Client: My target is a DUF3805 domain-containing protein from Eubacteriales, possibly just one domain of it: MQQNHNGYLNYELPESWCAEENEDQLVLYNPNGEGAMVLSFFNVLSNEMSLEEQIIVMAKKFLDKNAIKLKGSLILVNTEEGKTVLYGEGTTCDAWFMKLWLVAKKRKIVFATYESEQKTDEIKICDSIVNSFCFVYGNF

My starting design is this antibody Fv: VH: QVQLQQSAAELARPGASVKMSCKASGYTGDHYLIHWIKQRPGQGLEWIGYIWFRFRIKEYNQKFRDKTTLTADKSSSTAYMQLSSLTSEDSAVYYCARSRSRKSAIEYWGQGTLVTVSA VL: QAVVTQESALTTSPGETVTLTCRSSTGAVTTGNYANWVQEKPDHLFTGLIGGTSNRVPGVPARFSGSLIGDKAALTITGAQTEDEAIYFCALLFNATWVFGGGTKLTVL

Folding the sequences together gives this model.
């Protein structure tokens, strides 16, 4: 089902999933499922860094601040739709599974995380939600 | 050692509201749920709902959705439950209890908070 | 609404094996109901024993085990001890809602 968040992002959410705002974040989850996704929204403030450099810095700061032990490397992909996607998997300090995505285009960045007690097939649904991200730009 | 410390007993009149607390200690991180469970005298247990500390996701038993409000303060590791529009049916002991996830064992229980509603 | 049913009371002796059961009004209990078992000792002392049908909470004695037997969830105490005299509740998960059974009073004589 197509959803719109504050005129910022369009995305597809399965009917069994709920979306709730919590402060400045969007929380996506299945009440009968395993974990939860959190989406955070950012605007690019400066052109001194490339978009790729900026999301890499953001990801590394997040991993350090939250003591996330990365499994392998962060992976950077540029899509044909013009999105830059950085993603990776890790473990939280209390041994939960985490996957993160930073999805960026033009002047907008969505930082998504998914956390669950252990890695589950729910991550495939999360990947599908992230792949559906379509940024909304104003009527100018 | 994980401990859940609940607030003191409450005496209230019909129509009033009460708010009780459940402070978690002896645990690192915030990947846990605080469940609330009602036990009336001589009766079994009723699950009220939970709050998932990390995400502040809340689930309510539909029976209690209009009766209860669940909140949490991450900085103090404290969950709260407010009961509104009290009646004599709300007189019970209310427990908080912890689980790691929505589907795991409800493992550690608080000592209970007695609520007495009398005219 | 689902109703979860347990034996009202059971009596055993030290050293015996006893099995408590947990039945659902909606049909057979499966692993998708994530059966929980909780012990209540005097003065309202509640302790979680089992979650997810068979997963023992750390620190719970190995004599406690959880399983599915036929169409019910089961808690088996192998070699019951006098301190196991308590009320045992099960809970089953239905569409994000936990439902407790009425509890089984276990007497160990």
């Amino acid at each position: 089902m197509q959803q719109n968040h504050n005129g910022y992002l369009n995305y597809e959410l399965p009917e069994s999933w709920c979306a709730e705002e919590n402060e400045d974040q969007l929380v996506l989850y299945n009440p009968n499922g395993e974990g939860a996704m959190v989406l955070s929204f950012f605007n690019v403030l400066s052109n001194e860094m490339s978009l790729e450099e900026q999301i890499i810095v953001m990801a590394k700061k997040f991993l350090d601040k939250n003591a996330i032990k990365l499994k392998g490397s962060l992976i950077l992909v540029n899509t044909e739709e013009g999105k830059t996607v950085l993603y990776g998997e890790g473990t939280t300090c209390d041994a939960w599974f985490m996957k993160l995505w930073l999805v960026a285009k033009k002047r907008k960045i969505v930082f998504a995380t998914y956390e669950s007690e252990q890695k589950t097939d729910e991550i495939k649904i999360c990947d599908s939600i992230v792949n559906s991200f379509c940024f909304v730009y104003g009527n100018f | 050692q994980v401990q859940l410390q609940q607030s003191a007993a409450e005496l209230a009149r019909p129509g009033a509201s009460v708010k009780m607390s459940c402070k978690a200690s002896g645990y690192t991180g915030d990947h846990y749920l605080i469940h609330w469970i009602k036990q009336r005298p001589g009766q079994g247990l009723e699950w009220i709902g939970y709050i998932w500390f990390r995400f502040r996701i809340k689930e309510y038993n539909q029976k209690f959705r209009d009766k209860t409000t669940l909140t949490a303060d991450k900085s103090s590791s404290t969950a709260y439950m407010q009961l509104s529009s009290l009646t004599s049916e709300d007189s019970a002991v209310y427990y908080c209890a912890r689980s790691r996830s929505r589907k795991s064992a409800i493992e550690y229980w608080g000592q209970g908070t007695l609520v007495t509603v009398s005219a | 609404q689902a109703v979860v049913t347990q034996e009202s009371a059971l009596t055993t002796s030290p050293g015996e094996t006893v099995t408590l059961t947990c039945r659902s009004s909606t049909g057979a209990v499966t692993t998708g109901n994530y059966a929980n078992w909780v012990q209540e000792k005097p003065d309202h002392l509640f302790t979680g024993l089992i979650g997810g049908t068979s997963n023992r909470v750390p620190g719970v004695p190995a004599r406690f085990s959880g399983s599915l037997i036929g169409d019910k969830a089961a808690l088996t105490i192998t070699g019951a001890q006098t301190e196991d005299e308590a009320i045992y509740f099960c809970a089953l998960l239905f569409n994000a809602t936990w439902v407790f059974g009425g509890g089984t009073k276990l007497t160990v004589l």

How does it sit?

Consultant: All structures and binding changes here are computed, not measured. Numbering is sequential along each chain; H: and L: mark the heavy and light chains, and unprefixed residues are the target's.

CDR-H2 lies across the target's strands, with H:Trp52 against Trp96, H:Phe55 against Ala36 and Val38, and H:Ile57 against Val27 and Tyr29. H:His31, in CDR-H1, sits by Asp94 and Glu115. CDR-H3 reaches Glu117 and the loop from Asn30 to Gly35, which CDR-L3 also meets.

Client: Is H:H31D/H:E59G favourable for binding?

Consultant: No, it is predicted to be unfavourable. H:His31 rests against Thr92, Asp94 and Trp96 and hydrogen-bonds to Asp94 and Glu115. Aspartate only grazes Trp96, plausibly repelled by those acids. H:Gly59 also loses slight contact with Tyr29 and Pro31, so neither edit can be singled out.

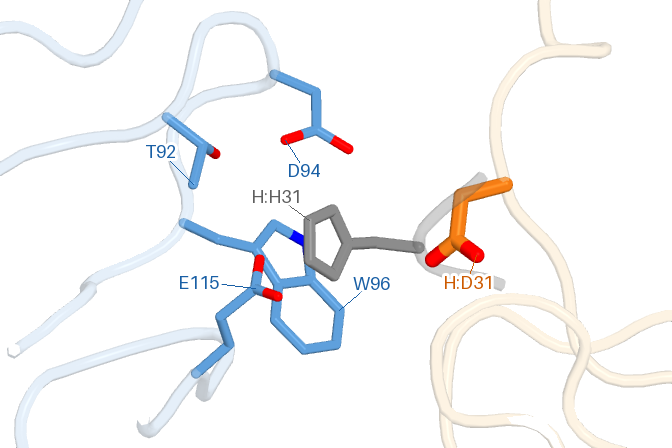
H:H31D with Thr92, Asp94, Trp96 and Glu115, the old side chain gray, the new one orange and target residues blue. Each close-up shows one of several predicted models, with close polar atoms joined by dashes; the text counts only contacts that most of the models share.

Client: Does H:H31R strengthen, weaken or preserve binding?

Consultant: It preserves it, by this estimate. Arginine keeps histidine's packing and forms salt bridges with Asp94 and Glu115. Either hydrogen-bond donor seems to suit these acids. The baseline stays.

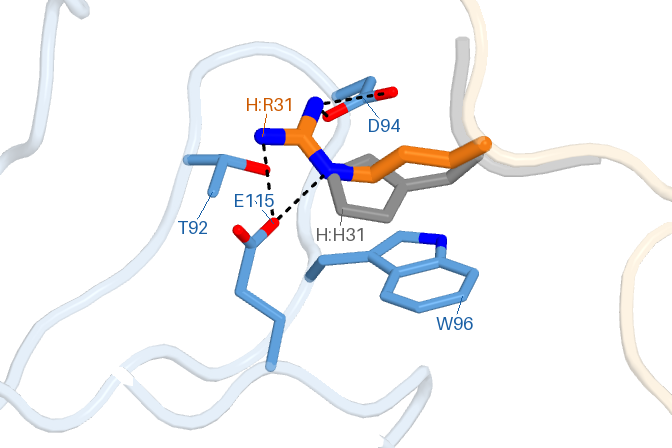
H:H31R beside Thr92, Asp94, Trp96 and Glu115.

Client: Is the H:I57F mutant a weaker or stronger partner?

Consultant: Weaker, the prediction suggests. Phenylalanine retains Val27 and Tyr29 and adds Ala36, while H:Arg102 loses its bond to Pro31's backbone. The ring may fit less well than branched isoleucine, though the contacts don't settle it.

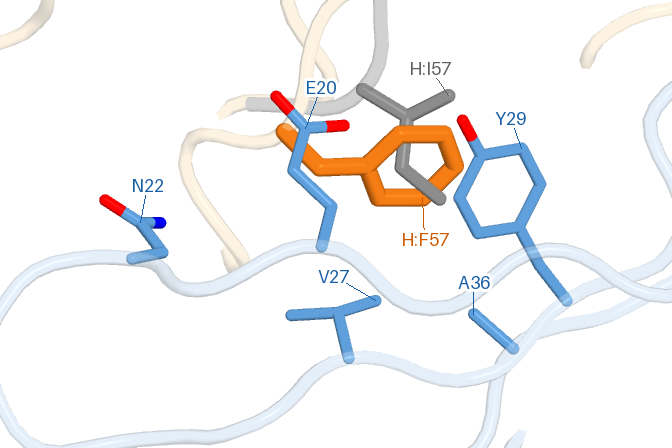
H:I57F with Asn22, Val27, Tyr29 and Ala36.

Client: How does H:F53V change predicted affinity?

Consultant: Predicted affinity rises, making this the baseline. Neither side chain steadily contacts the target, but H:His31 gains a backbone hydrogen bond with Asp94, H:Arg56 bonds to Asn22, and H:Ser101 settles against Glu117. Valine may help indirectly by reshaping CDR-H2.

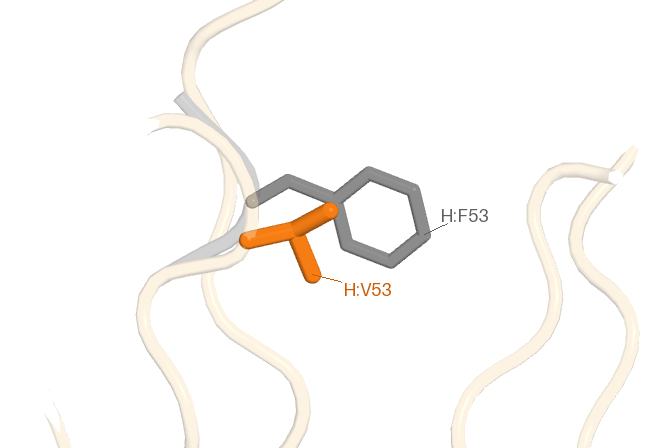
H:F53V, with no target residue near enough to draw.

Client: The L:Y34F mutant and the baseline bind about equally. True or false?

Consultant: True, as modelled, so the baseline stands. This CDR-L1 tyrosine only brushes Glu34, and phenylalanine has no lasting contact. The hydroxyl appears dispensable.

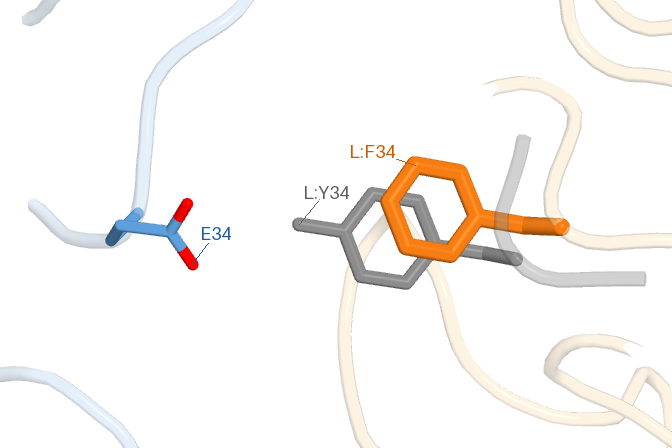
L:Y34F near the target's Glu34.

Client: H:W52K: keep or toss?

Consultant: Toss; predicted binding worsens sharply. Tryptophan lies against Gly35 and Trp96, whereas lysine holds neither, and H:Ser101 loses its packing with Trp96 and Glu117. A flexible, charged chain probably cannot replace a flat ring here.

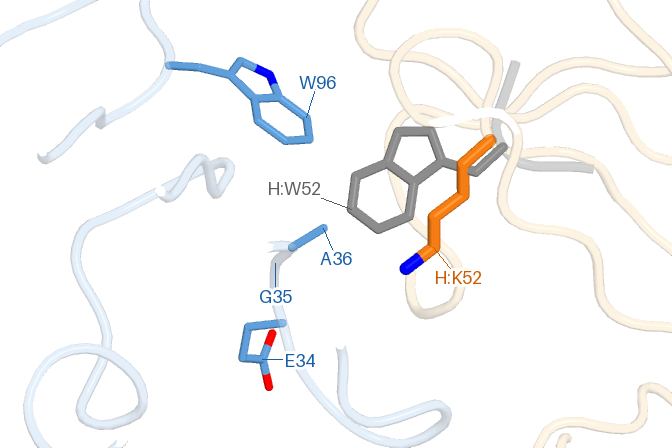
H:W52K with Glu34, Gly35, Ala36 and Trp96.

Client: Is H:W52F a favourable change?

Consultant: Yes, favourable in the prediction, and it joins the baseline. Phenylalanine keeps Trp96 but releases Gly35, and hydrogen bonds to Asp94 and Asn22 disappear elsewhere. Aromatic contact with Trp96 seems to matter, but the contacts don't explain the smaller ring's advantage.

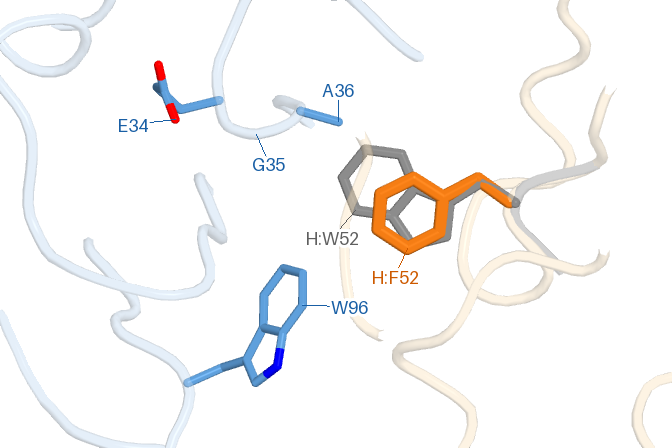
H:W52F beside Glu34, Gly35, Ala36 and Trp96.

Client: What is your estimate for H:K58I?

Consultant: Binding is preserved, by this estimate. Lysine only skims Tyr29 and isoleucine makes no steady contact, so little seems at stake. The baseline keeps lysine.

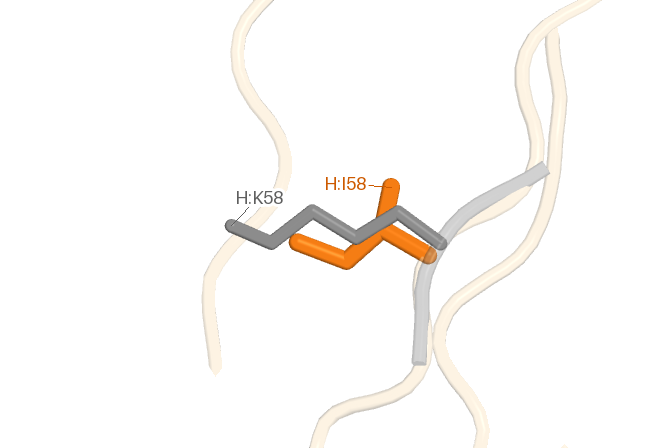
H:K58I, with no target residue within drawing range.

Client: Is H:H31I/H:R100K a weaker or stronger partner?

Consultant: Much weaker, as computed. H:Ile31 keeps only Trp96, and its side chain cannot hydrogen-bond to Asp94 or Glu115. In CDR-H3, H:Lys100 stays positive but loses arginine's salt bridge with Glu117 and merely grazes Trp96. Either loss could be responsible, or both.

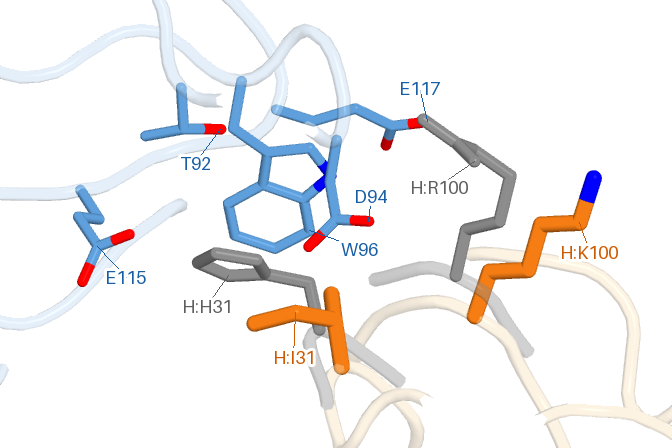
H:H31I/H:R100K with Thr92, Asp94, Trp96, Glu115 and Glu117.

Client: Describe the effect of L:A96S on predicted affinity.

Consultant: Predicted affinity falls. Serine retains alanine's contact with Pro31 and backbone hydrogen bond with Asn32, but neighbouring L:Asn95 loses its bond to Asn32. The added hydroxyl may disturb this part of CDR-L3.

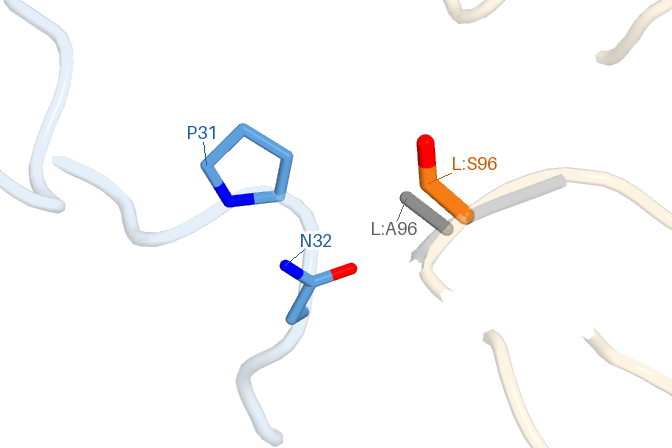
L:A96S beside Pro31 and Asn32.

Client: H:R102Y binds about as well as the baseline. True or false?

Consultant: False; it is predicted to bind worse. Arginine hydrogen-bonds to the backbones of Gly33 and Gly35. Tyrosine lies along Gly33, Glu34 and Gly35 but bonds only to Gly35. This loop seems to prefer arginine's spread of donors to extra packing.

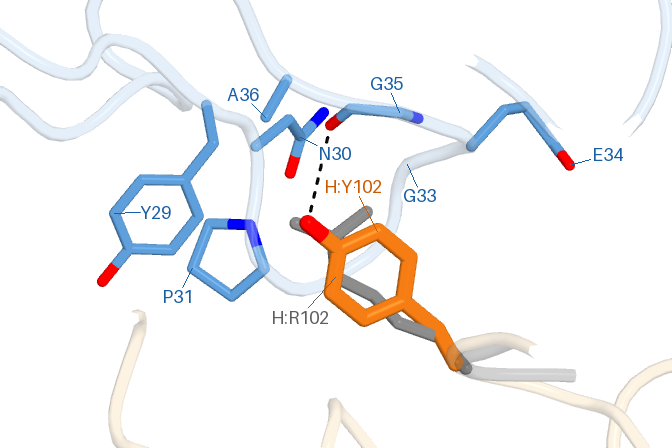
H:R102Y with the loop from Asn30 to Gly35.

Client: Keep or toss L:N95D?

Consultant: Either; predicted binding is about the same, and asparagine stays. Both side chains hydrogen-bond to Asn32, presumably because either can accept a bond from its amide.

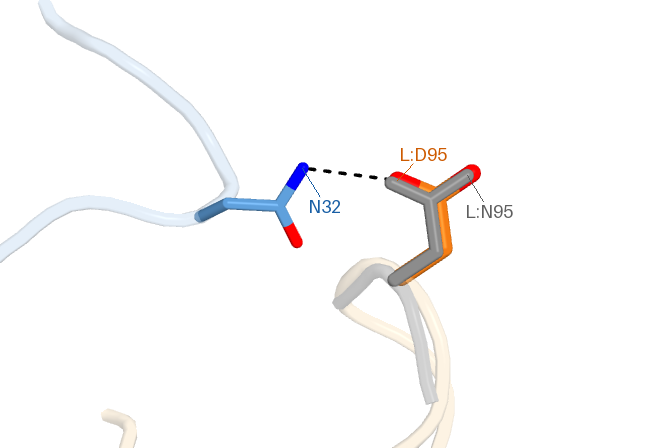
L:N95D next to Asn32.

Client: Would H:R56L/H:A105P be favourable?

Consultant: Yes, it is predicted to be favourable and becomes the baseline. H:Leu56 gives up arginine's salt bridge with Glu23 and just brushes Asn22. Neither alanine nor proline at H:105 holds the target, though proline might stiffen CDR-H3. The contacts don't explain the gain, and neither edit can take sole credit.

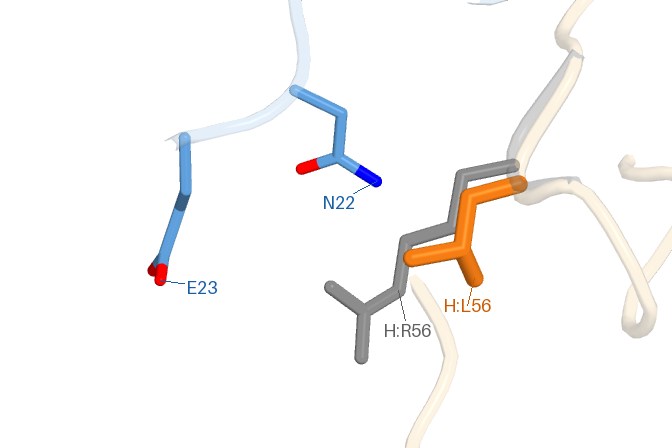
H:R56L with Asn22 and Glu23.

Client: Does H:I57R strengthen, weaken or preserve binding?

Consultant: It weakens it greatly, by this estimate. Arginine keeps Tyr29 but loses Val27. CDR-H3 suffers too: H:Arg100 loses its Glu117 salt bridge, and H:Arg102 and H:Lys103 lose bonds to Gly35 and Asn32. A long, charged chain on this hydrophobic patch may unseat the neighbouring loop.

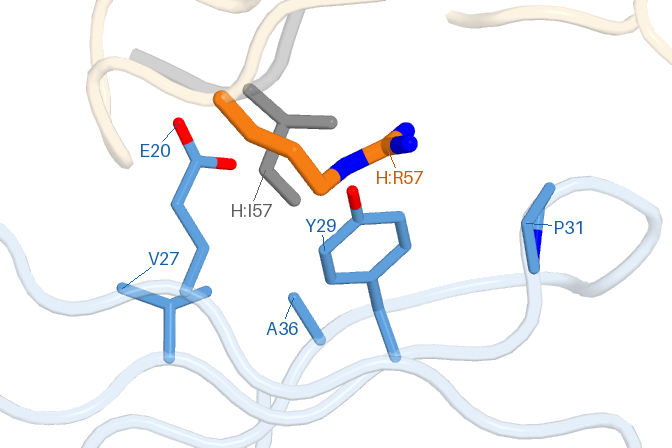
H:I57R with Glu20, Val27, Tyr29, Pro31 and Ala36.

Client: Is H:R54Q/H:L56T weaker or stronger?

Consultant: Weaker, it appears from the model. Neutral H:Gln54 trades arginine's salt bridge for a glancing contact with Glu115, while H:Thr56 gains a hydrogen bond to Asn22. The lost charge pair is a plausible cause, but the edits aren't separated.

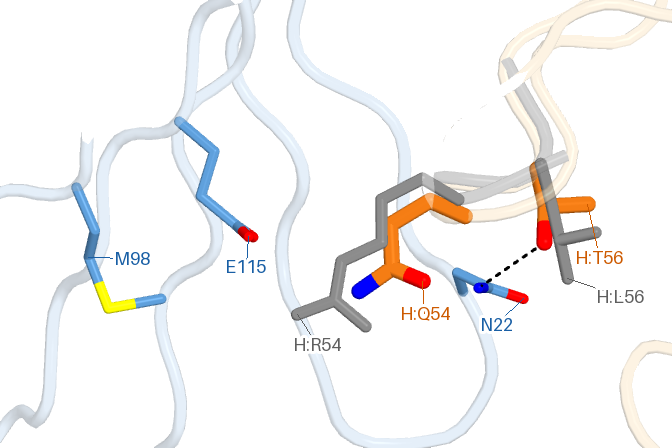
H:R54Q/H:L56T with Asn22, Met98 and Glu115.

Client: How does predicted affinity respond to H:I57M/H:R102V?

Consultant: Predicted affinity falls steeply. H:Met57 keeps Tyr29 but loses Val27. H:Val102 has no side-chain donors, so it forfeits the bonds to Gly33 and Gly35 and only skims Pro31. Both may contribute.

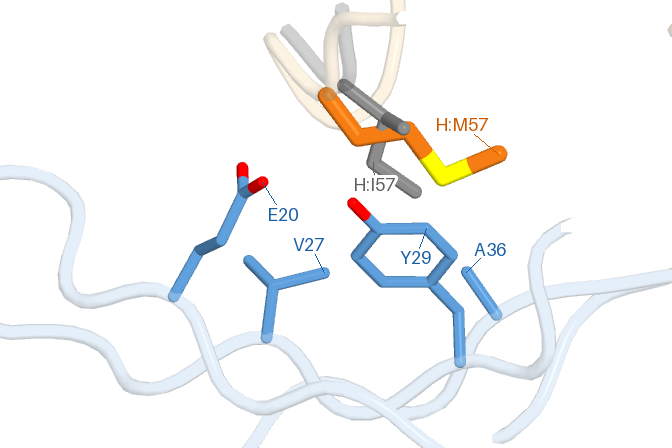
H:I57M with Glu20, Val27, Tyr29 and Ala36.

Client: Which design comes out best?

Consultant: The one carrying H:W52F/H:F53V/H:R56L/H:A105P. Its interface is confidently modelled, and it is predicted to bind far better than the start: VH: QVQLQQSAAELARPGASVKMSCKASGYTGDHYLIHWIKQRPGQGLEWIGYIFVRFLIKEYNQKFRDKTTLTADKSSSTAYMQLSSLTSEDSAVYYCARSRSRKSPIEYWGQGTLVTVSA VL: QAVVTQESALTTSPGETVTLTCRSSTGAVTTGNYANWVQEKPDHLFTGLIGGTSNRVPGVPARFSGSLIGDKAALTITGAQTEDEAIYFCALLFNATWVFGGGTKLTVL

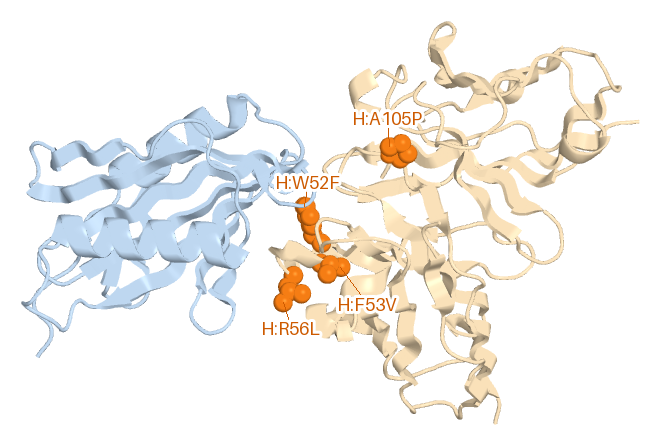
The final complex, target pale blue and binder pale orange, with side chains that differ from the start as orange spheres.

Client: What does this target want from a binder?

Consultant: The predictions favour hydrophobic side chains on the strands: an aromatic at H:52 against Trp96, preferably phenylalanine, and isoleucine at H:57 spanning Val27 and Tyr29. H:Phe55 covers Ala36 and Val38, though it is never varied.

Around these, they favour donors and positive charge facing the acids: histidine or arginine at H:31 for Asp94 and Glu115, and probably arginine at H:54 and H:100 for Glu115 and Glu117, although those two change only in paired edits. The Asn30 to Gly35 loop suits arginine at H:102, alanine at L:96 and asparagine or aspartate at L:95, with the unvaried H:Lys103 pairing with Glu34. Valine at H:53 and the H:Leu56/H:Pro105 pair are favoured despite little direct contact.

The predictions argue against lysine at H:52, replacing H:Ile57 with something bulkier or charged, and removing the donors at H:31 or H:102. Extra contact alone does not reliably improve predicted binding.